Side-chain replacements in a nanobody against a Sphingomonadales RNA-binding protein

The target is an RNA-binding protein from Sphingomonadales, possibly a single domain of it.

Target sequence: MRVDKFLWFTRLTKTRAMAQAVAAGGHMRIDGRVIDRAHINVAPGNVLSFPLHDRVRVIRIEALPVRRGPAPEARACYSDLSPPPVDGGLAGT

Starting nanobody, numbered sequentially like the target: QVQLQESGGGLVAAGGSLRLSCAASGNTDPLFLMGWYRQAPGKERELVASIIYDFSPIYADSVKGRFTISRDNAKNTVYLAMASLKPEDTAVYYCAAIRVKDVTSGYLSVSSMNYWGQGTQVTVSS

Predicted complex (target, then binder):
């Protein structure tokens, strides 16, 4: 499944254009490897790391979505490993 | 196997500067996170700064604006530029890393680090 389609179907991005920009922007890593093309394929078990809206998102793919479905269906497709914002924690910029 | 080797610690007067370096060797897997932690006498080890690949760094509030972390991914090396040093910064500074295959929720915690350096002493005199 194309990584840009994955980002859009799972609601990790609000728009299809943002999914394409994130995937092609040269800052996304799949299992630590930098990608610069939105059509690169992903699979369950891959770890995606990418900047989005002044945050670093880190997710592990659990399943590939078949559509841009409701939020619960979308969230079932990945594990969110990103740190939550915590005032007592160590937050950067 | 990954080995982390710190350098650059020492004794410095308050208001002074130091630059710590940590090189990773023996590693064949991508390192997801490299970071600096410190432990003062009688205290728990705490995060100072961390960086994921080439993304925006994360800093402890106590060092923001004074310390700068940077990373050279081609050399698997992380640096900590420390300026405006205070006696409260006196501690053993440890380099730490996580491999991408081992990343989990809470990966900034001390317990989530896969690899630690031996530590380098930083002493800031008043």
């Amino acid at each position: 499944m194309r990584v840009d389609k994955f980002l859009w179907f799972t609601r990790l991005t609000k728009t299809r254009a943002m999914a394409q920009a994130v995937a092609a922007g040269g800052h996304m890593r799949i299992d630590g490897r930098v990608i610069d093309r939105a059509h690169i394929n992903v699979a369950p078990g891959n770890v995606l790391s990418f900047p989005l809206h002044d945050r670093v998102r880190v997710i592990r793919i659990e399943a590939l979505p078949v559509r841009r479905g409701p939020a619960p269906e979308a969230r079932a497709c990945y594990s969110d490993l990103s740190p939550p914002p915590v005032d007592g924690g160590l937050a950067g910029t | 196997q990954v080995q982390l080797q710190e350098s650059g610690g020492g004794l410095v007067a308050a208001g002074g500067s130091l630059r710590l370096s940590c090189a990773a060797s023996g590693n064949t897997d991508p390192l997801f996170l490299m970071g600096w932690y410190r432990q003062a006498p009688g205290k728990e080890r705490e995060l100072v700064a961390s960086i994921i690949y080439d993304f925006s760094p994360i800093y402890a509030d106590s060092v923001k604006g004074r310390f700068t972390i940077s990373r050279d991914n081609a050399k698997n090396t992380v640096y900590l530029a420390m300026a405006s040093l205070k006696p409260e910064d006196t501690a053993v500074y440890y380099c730490a890393a996580i491999r991408v295959k081992d990343v989990t929720s809470g990966y900034l915690s001390v317990s989530s680090m896969n690899y630690w350096g031996q530590g380098t002493q930083v002493t800031v005199s008043s």

All structures and binding outcomes described here come from computation, and none from experiment.

1. Tyr107→Pro, in CDR3 of the nanobody, has a positive predicted effect, and the mutant becomes the reference. Tyrosine lay against target Pro83. Proline keeps that contact and adds target Ser82, while neighbouring binder Leu108 also reaches Pro83. The compact, rigid ring may help CDR3 settle against this target loop.

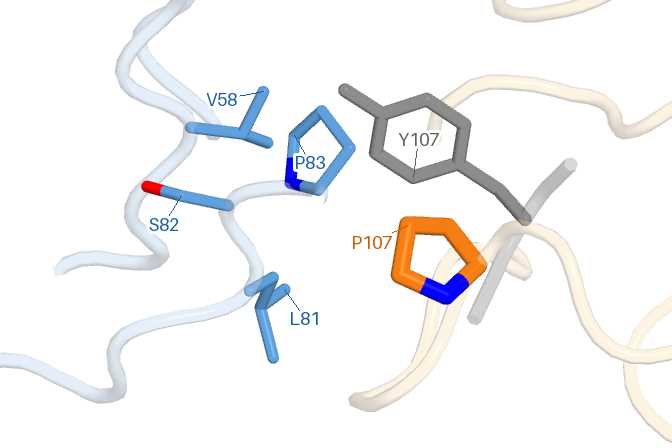
Tyr107→Pro beside target Leu81, Ser82 and Pro83, with the old side chain gray, the new one orange and target residues blue. Throughout, dashed lines are the polar contacts of just the one model drawn; a bond that most other predictions lack is treated as absent in the text.

2. For Pro57→Phe, in CDR2, the predicted effect is strongly negative, and the reference stands. Proline had no lasting contact with the target, yet the mutant cannot be placed reliably. Lost contacts do not explain this; proline may instead maintain the shape of CDR2.

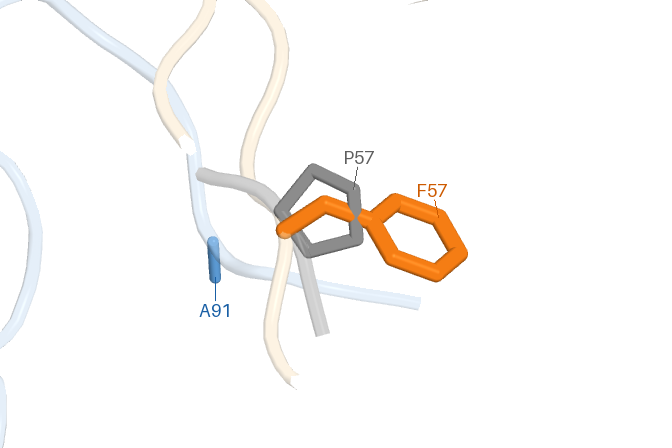
Pro57→Phe with target Ala91.

3. Phe55→Ile, also in CDR2, has a strongly negative predicted effect and is discarded. The phenyl ring rested on Ser49, Pro51 and Val56 in the target's strands, whereas isoleucine yields no dependable binding arrangement. Hydrophobicity alone seems insufficient here, perhaps because a branched chain cannot cover the surface as a flat ring does.

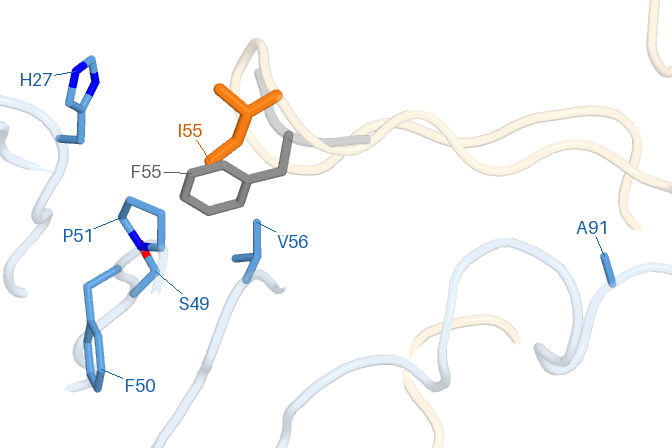
Phe55→Ile with target His27, Ser49, Pro51 and Val56.

4. The predicted effect of Ile58→Leu in CDR2 is negative, so isoleucine stays. Either isomer contacts target Pro83 and Val86, but the mutant loses a hydrogen bond from the backbone of binder Val103 to target Arg60. Moving the branch point may subtly alter how the nanobody sits.

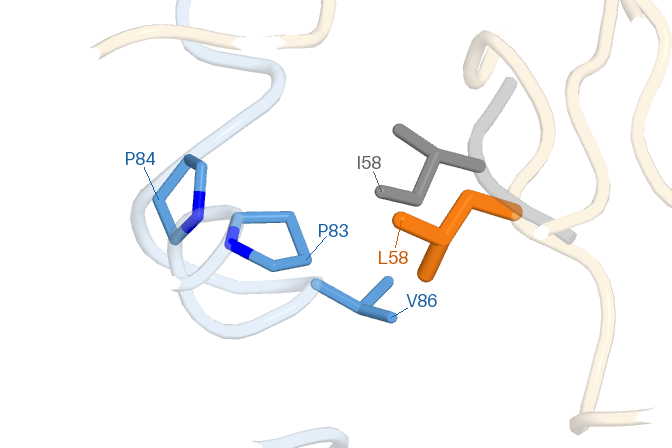
Ile58→Leu with target Pro83, Pro84 and Val86.

5. With Val100→Ile in CDR3, the predicted effect is negative and the reference is unchanged. Isoleucine meets target Asp31 and Val47 just as valine did, so the contacts leave the result unexplained. There may be little room for the extra carbon.

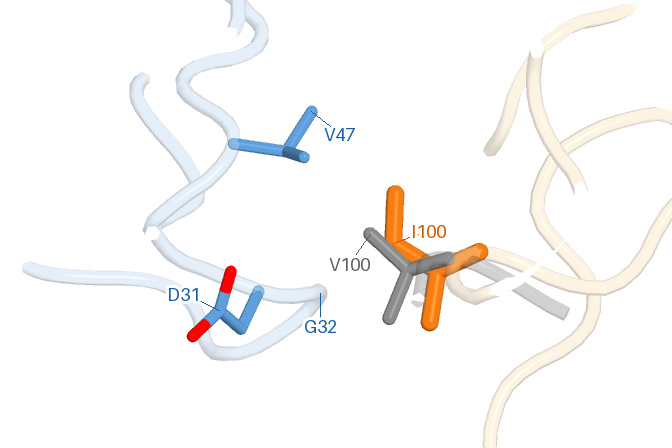
Val100→Ile with target Asp31, Gly32 and Val47.

6. Val103→Trp, in CDR3, is strongly negative in its predicted effect and is dropped. Valine touched target Val47 and Leu81, and its backbone hydrogen-bonded to target Arg60. Tryptophan holds only Leu81, adding a hydrogen bond to that residue's backbone. The nanobody shifts: its Ser105 gains Leu81, but its Ile58 and Pro107 leave target Pro83, and Pro107 also leaves Ser82. The indole is probably too bulky.

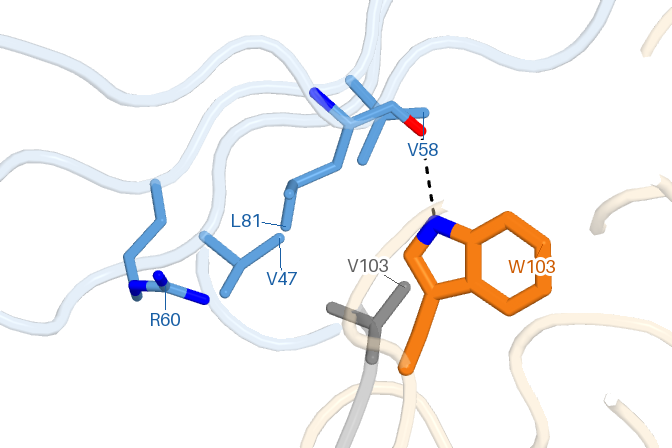
Val103→Trp with target Val47, Val58, Arg60 and Leu81.

7. Phe55→Tyr and Gly106→Asn together have a positive predicted effect, and both enter the reference. Tyr55 preserves the ring's contacts with target Ser49, Pro51 and Val56 and adds hydrogen bonds to the backbone of target His27 and Ser49. Binder position 106, in CDR3, has no persistent contact before or after. The new hydroxyl is a plausible explanation, although neither replacement is tested alone.

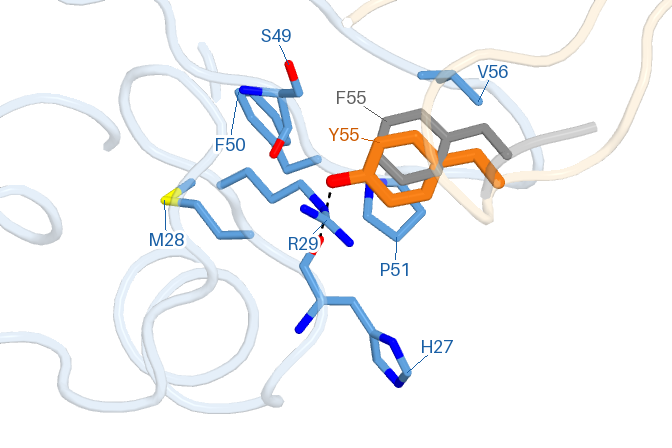
Phe55→Tyr with target His27, Ser49, Pro51 and Val56.

8. Phe32→Tyr, in CDR1, produces a large negative predicted effect and is not retained. The ring still lies on target Val58, but the nanobody moves. Its Pro30 gains target Gly32, while its Val103 loses target Val47 and its Leu108 loses target Pro83. Accommodating the hydroxyl appears to disturb the packing of CDR3.

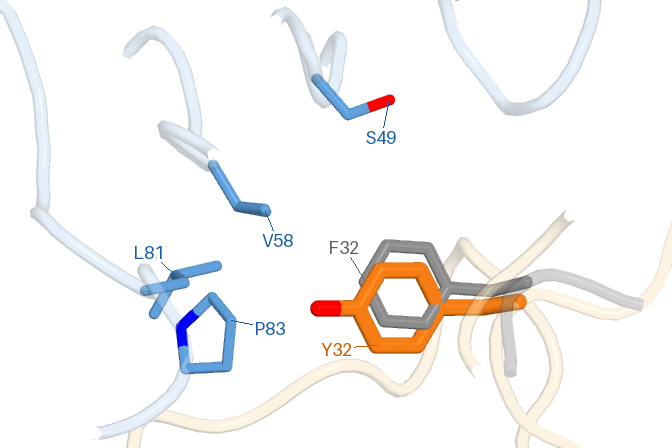
Phe32→Tyr with target Ser49 and Val58.

9. When Phe32→Trp is combined with Tyr59→Arg in CDR2, the predicted effect is strongly negative, and the reference holds. Trp32 keeps target Val58 and hydrogen-bonds to target Ser49. Arg59 grazes target Asp87, Leu90 and Ala91, where tyrosine had no stable contact, and binder Tyr55 gains target Phe50. However, binder Asp54 loses its salt bridge to target Arg29, and binder Val103 and Leu108 lose the same partners as in the previous mutant. This suggests crowding at position 32, though Arg59 may contribute.

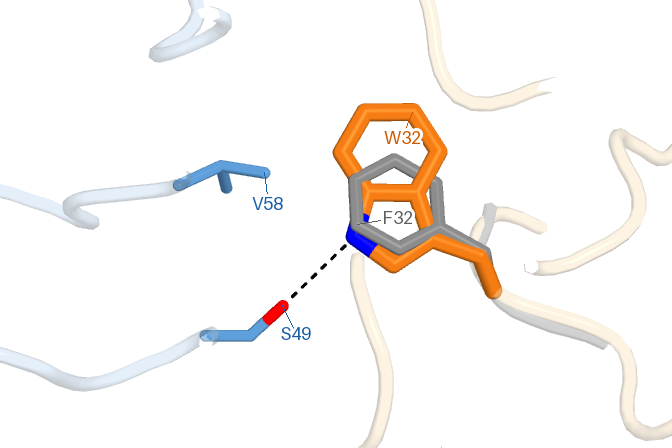
Phe32→Trp with target Ser49 and Val58.

10. Val103→Ser has a negative predicted effect, so valine remains. Serine gives up the packing against target Val47 and Leu81, showing only a backbone hydrogen bond to target Arg60. Binder Lys101 gains a salt bridge to target Asp31 and a hydrogen bond to the backbone of target Gly45, but these apparently cannot make up for the lost nonpolar contact.

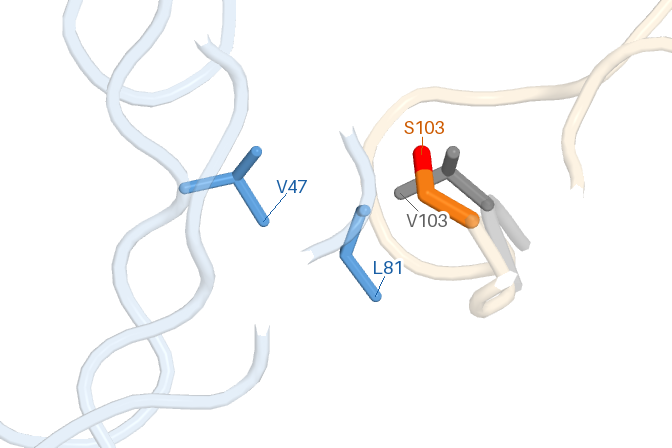
Val103→Ser with target Val47 and Leu81.

11. A strongly negative predicted effect follows Tyr53→Arg in CDR2, and the mutant is set aside. Tyrosine lay across target Arg29, Gly32 and Ser49; with arginine, no convincing complex emerges. Removing the flat ring and bringing a positive charge near Arg29 could both be responsible.

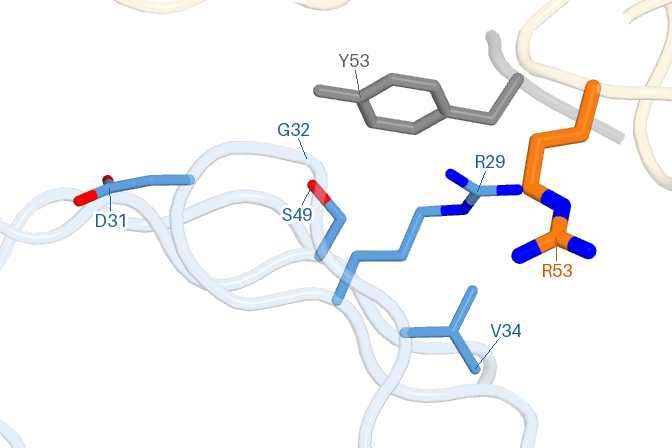
Tyr53→Arg, overlaid on the reference's pose, with target Arg29, Asp31, Gly32 and Ser49.

12. For Tyr55→Glu with Thr104→Leu in CDR3, the predicted effect is strongly negative, and neither is kept. Tyr55 supplied ring packing and hydrogen bonds to the target backbone, whereas Thr104 only brushed target Leu81. The mutant's position on the target is uncertain. Loss of the ring is the likelier cause, given the isoleucine result at 55, but the replacements are not separated.

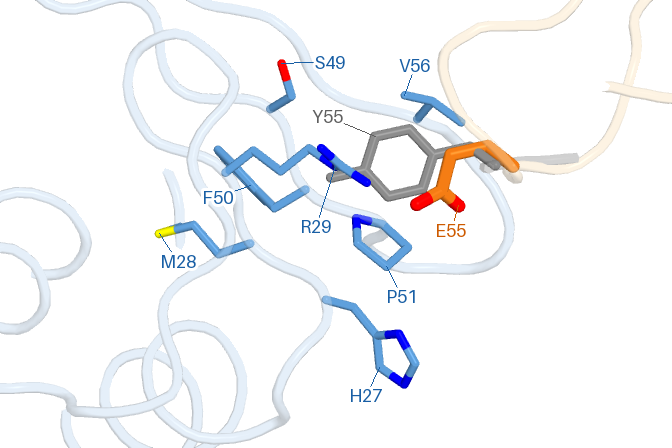
Tyr55→Glu, overlaid on the reference's pose, with target His27, Ser49, Pro51 and Val56.

13. Tyr53→Phe paired with Val103→Leu gives a negative predicted effect, leaving the reference in place. Phe53 retains target Arg29 and Gly32 but loses Ser49. Leu103 retains target Leu81 and shows a backbone hydrogen bond to Arg60, but loses Val47. Either loss could matter.

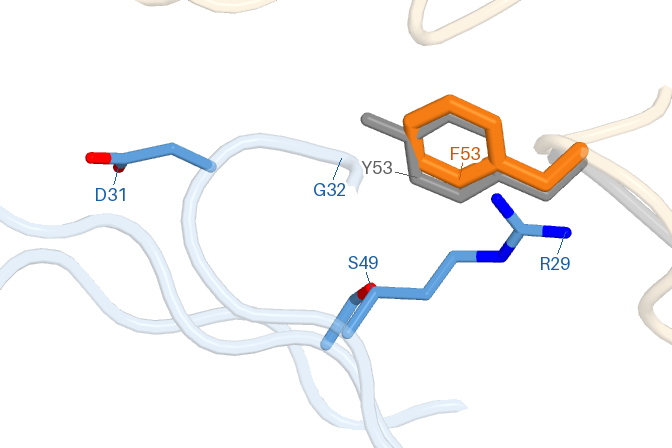
Tyr53→Phe with target Arg29, Gly32 and Ser49.

14. Ser105→Met and Pro107→Ser, both in CDR3, are jointly negative in predicted effect and are not adopted. Methionine, like serine, only skims target Asp80 and Leu81. Ser107 makes glancing contact with target Pro83, where proline packed, and binder Leu108 loses target Pro84. A new salt bridge between binder Asp29 and target Arg33 seems not to compensate. Looser packing without the proline is a reasonable, though unisolated, explanation.

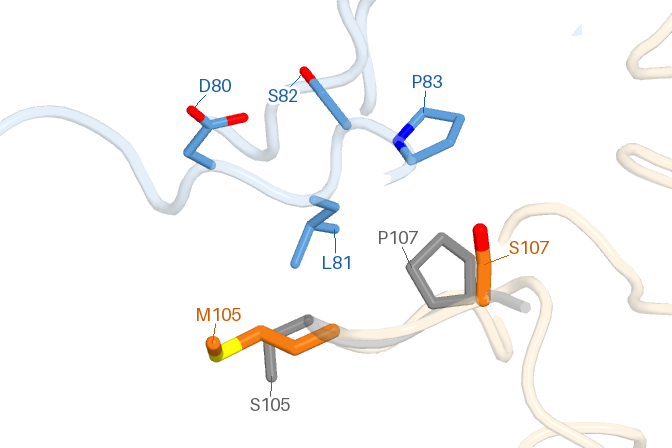
Ser105→Met and Pro107→Ser with target Asp80, Leu81, Ser82 and Pro83.

15. The predicted effect of Phe32→Leu is positive, making this mutant the reference. Leucine keeps the contact with target Val58. Elsewhere, binder Pro30 gains target Gly32, binder Ile52 gains target Val56, and binder Lys101 forms a salt bridge with target Asp31. Considering the tyrosine and tryptophan mutants, a smaller side chain probably lets the surrounding loops seat better.

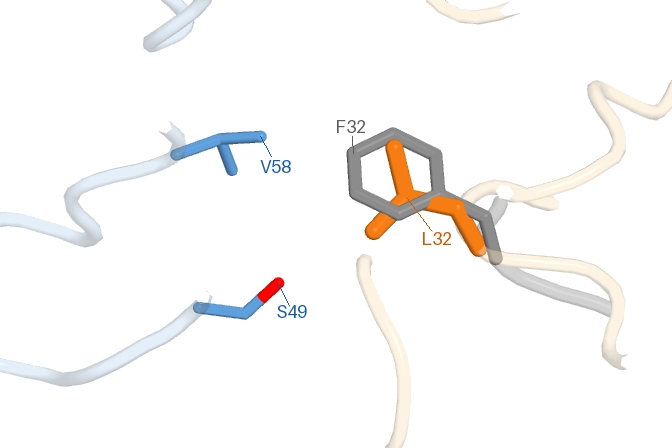
Phe32→Leu with target Ser49 and Val58.

16. Ser105→Tyr is essentially neutral in predicted effect, and serine is retained. Serine scarcely reached target Leu81, while tyrosine packs against it and target Ser79, to which it also hydrogen-bonds. The salt bridge from binder Lys101 to target Asp31 disappears, so gain and loss may cancel.

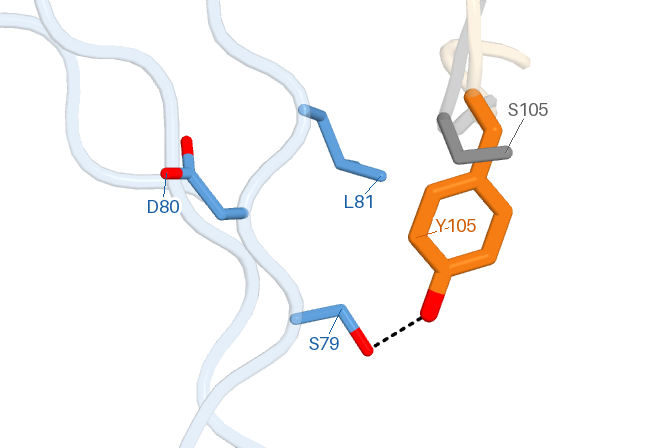
Ser105→Tyr with target Ser79, Asp80 and Leu81.

The best design is mutant 15, carrying Phe32→Leu, Phe55→Tyr, Gly106→Asn and Tyr107→Pro. Relative to the start, the predicted effect is strongly positive, and the interface is modelled with confidence.

Final sequence: QVQLQESGGGLVAAGGSLRLSCAASGNTDPLLLMGWYRQAPGKERELVASIIYDYSPIYADSVKGRFTISRDNAKNTVYLAMASLKPEDTAVYYCAAIRVKDVTSNPLSVSSMNYWGQGTQVTVSS

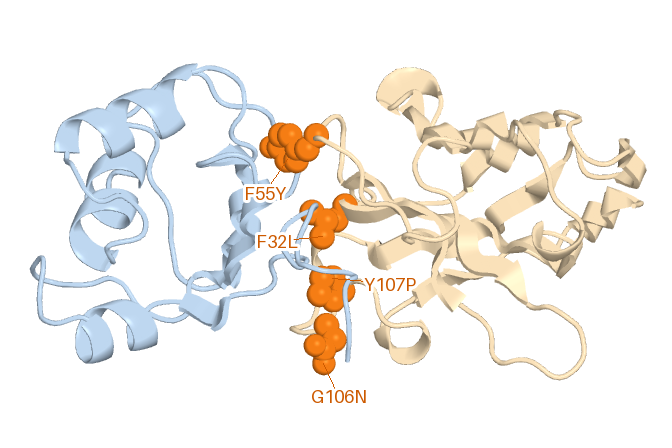
The whole final complex, with the target pale blue, the binder pale orange and side chains that differ from the start as orange spheres.

Against this target, the predictions favor aromatic rings in CDR2 and modest nonpolar side chains around them. Binder Tyr55 covers target Ser49, Pro51 and Val56 while hydrogen-bonding to the target backbone, and binder Tyr53 spans target Arg29, Gly32 and Ser49. Leucine is preferred at binder position 32, against target Val58, and valine at 100 and 103, beside target Val47, with binder Lys101 pairing with target Asp31. The target loop around Pro83 is best met by binder Ile58, Pro107 and Leu108, and binder Pro57 is worth preserving despite its lack of steady contact. The predictions disfavor removing the rings at 53 or 55, placing anything larger than phenylalanine at 32, enlarging either valine, or substituting serine at 103. New hydrogen bonds and salt bridges are not expected to help when they come at the cost of this packing.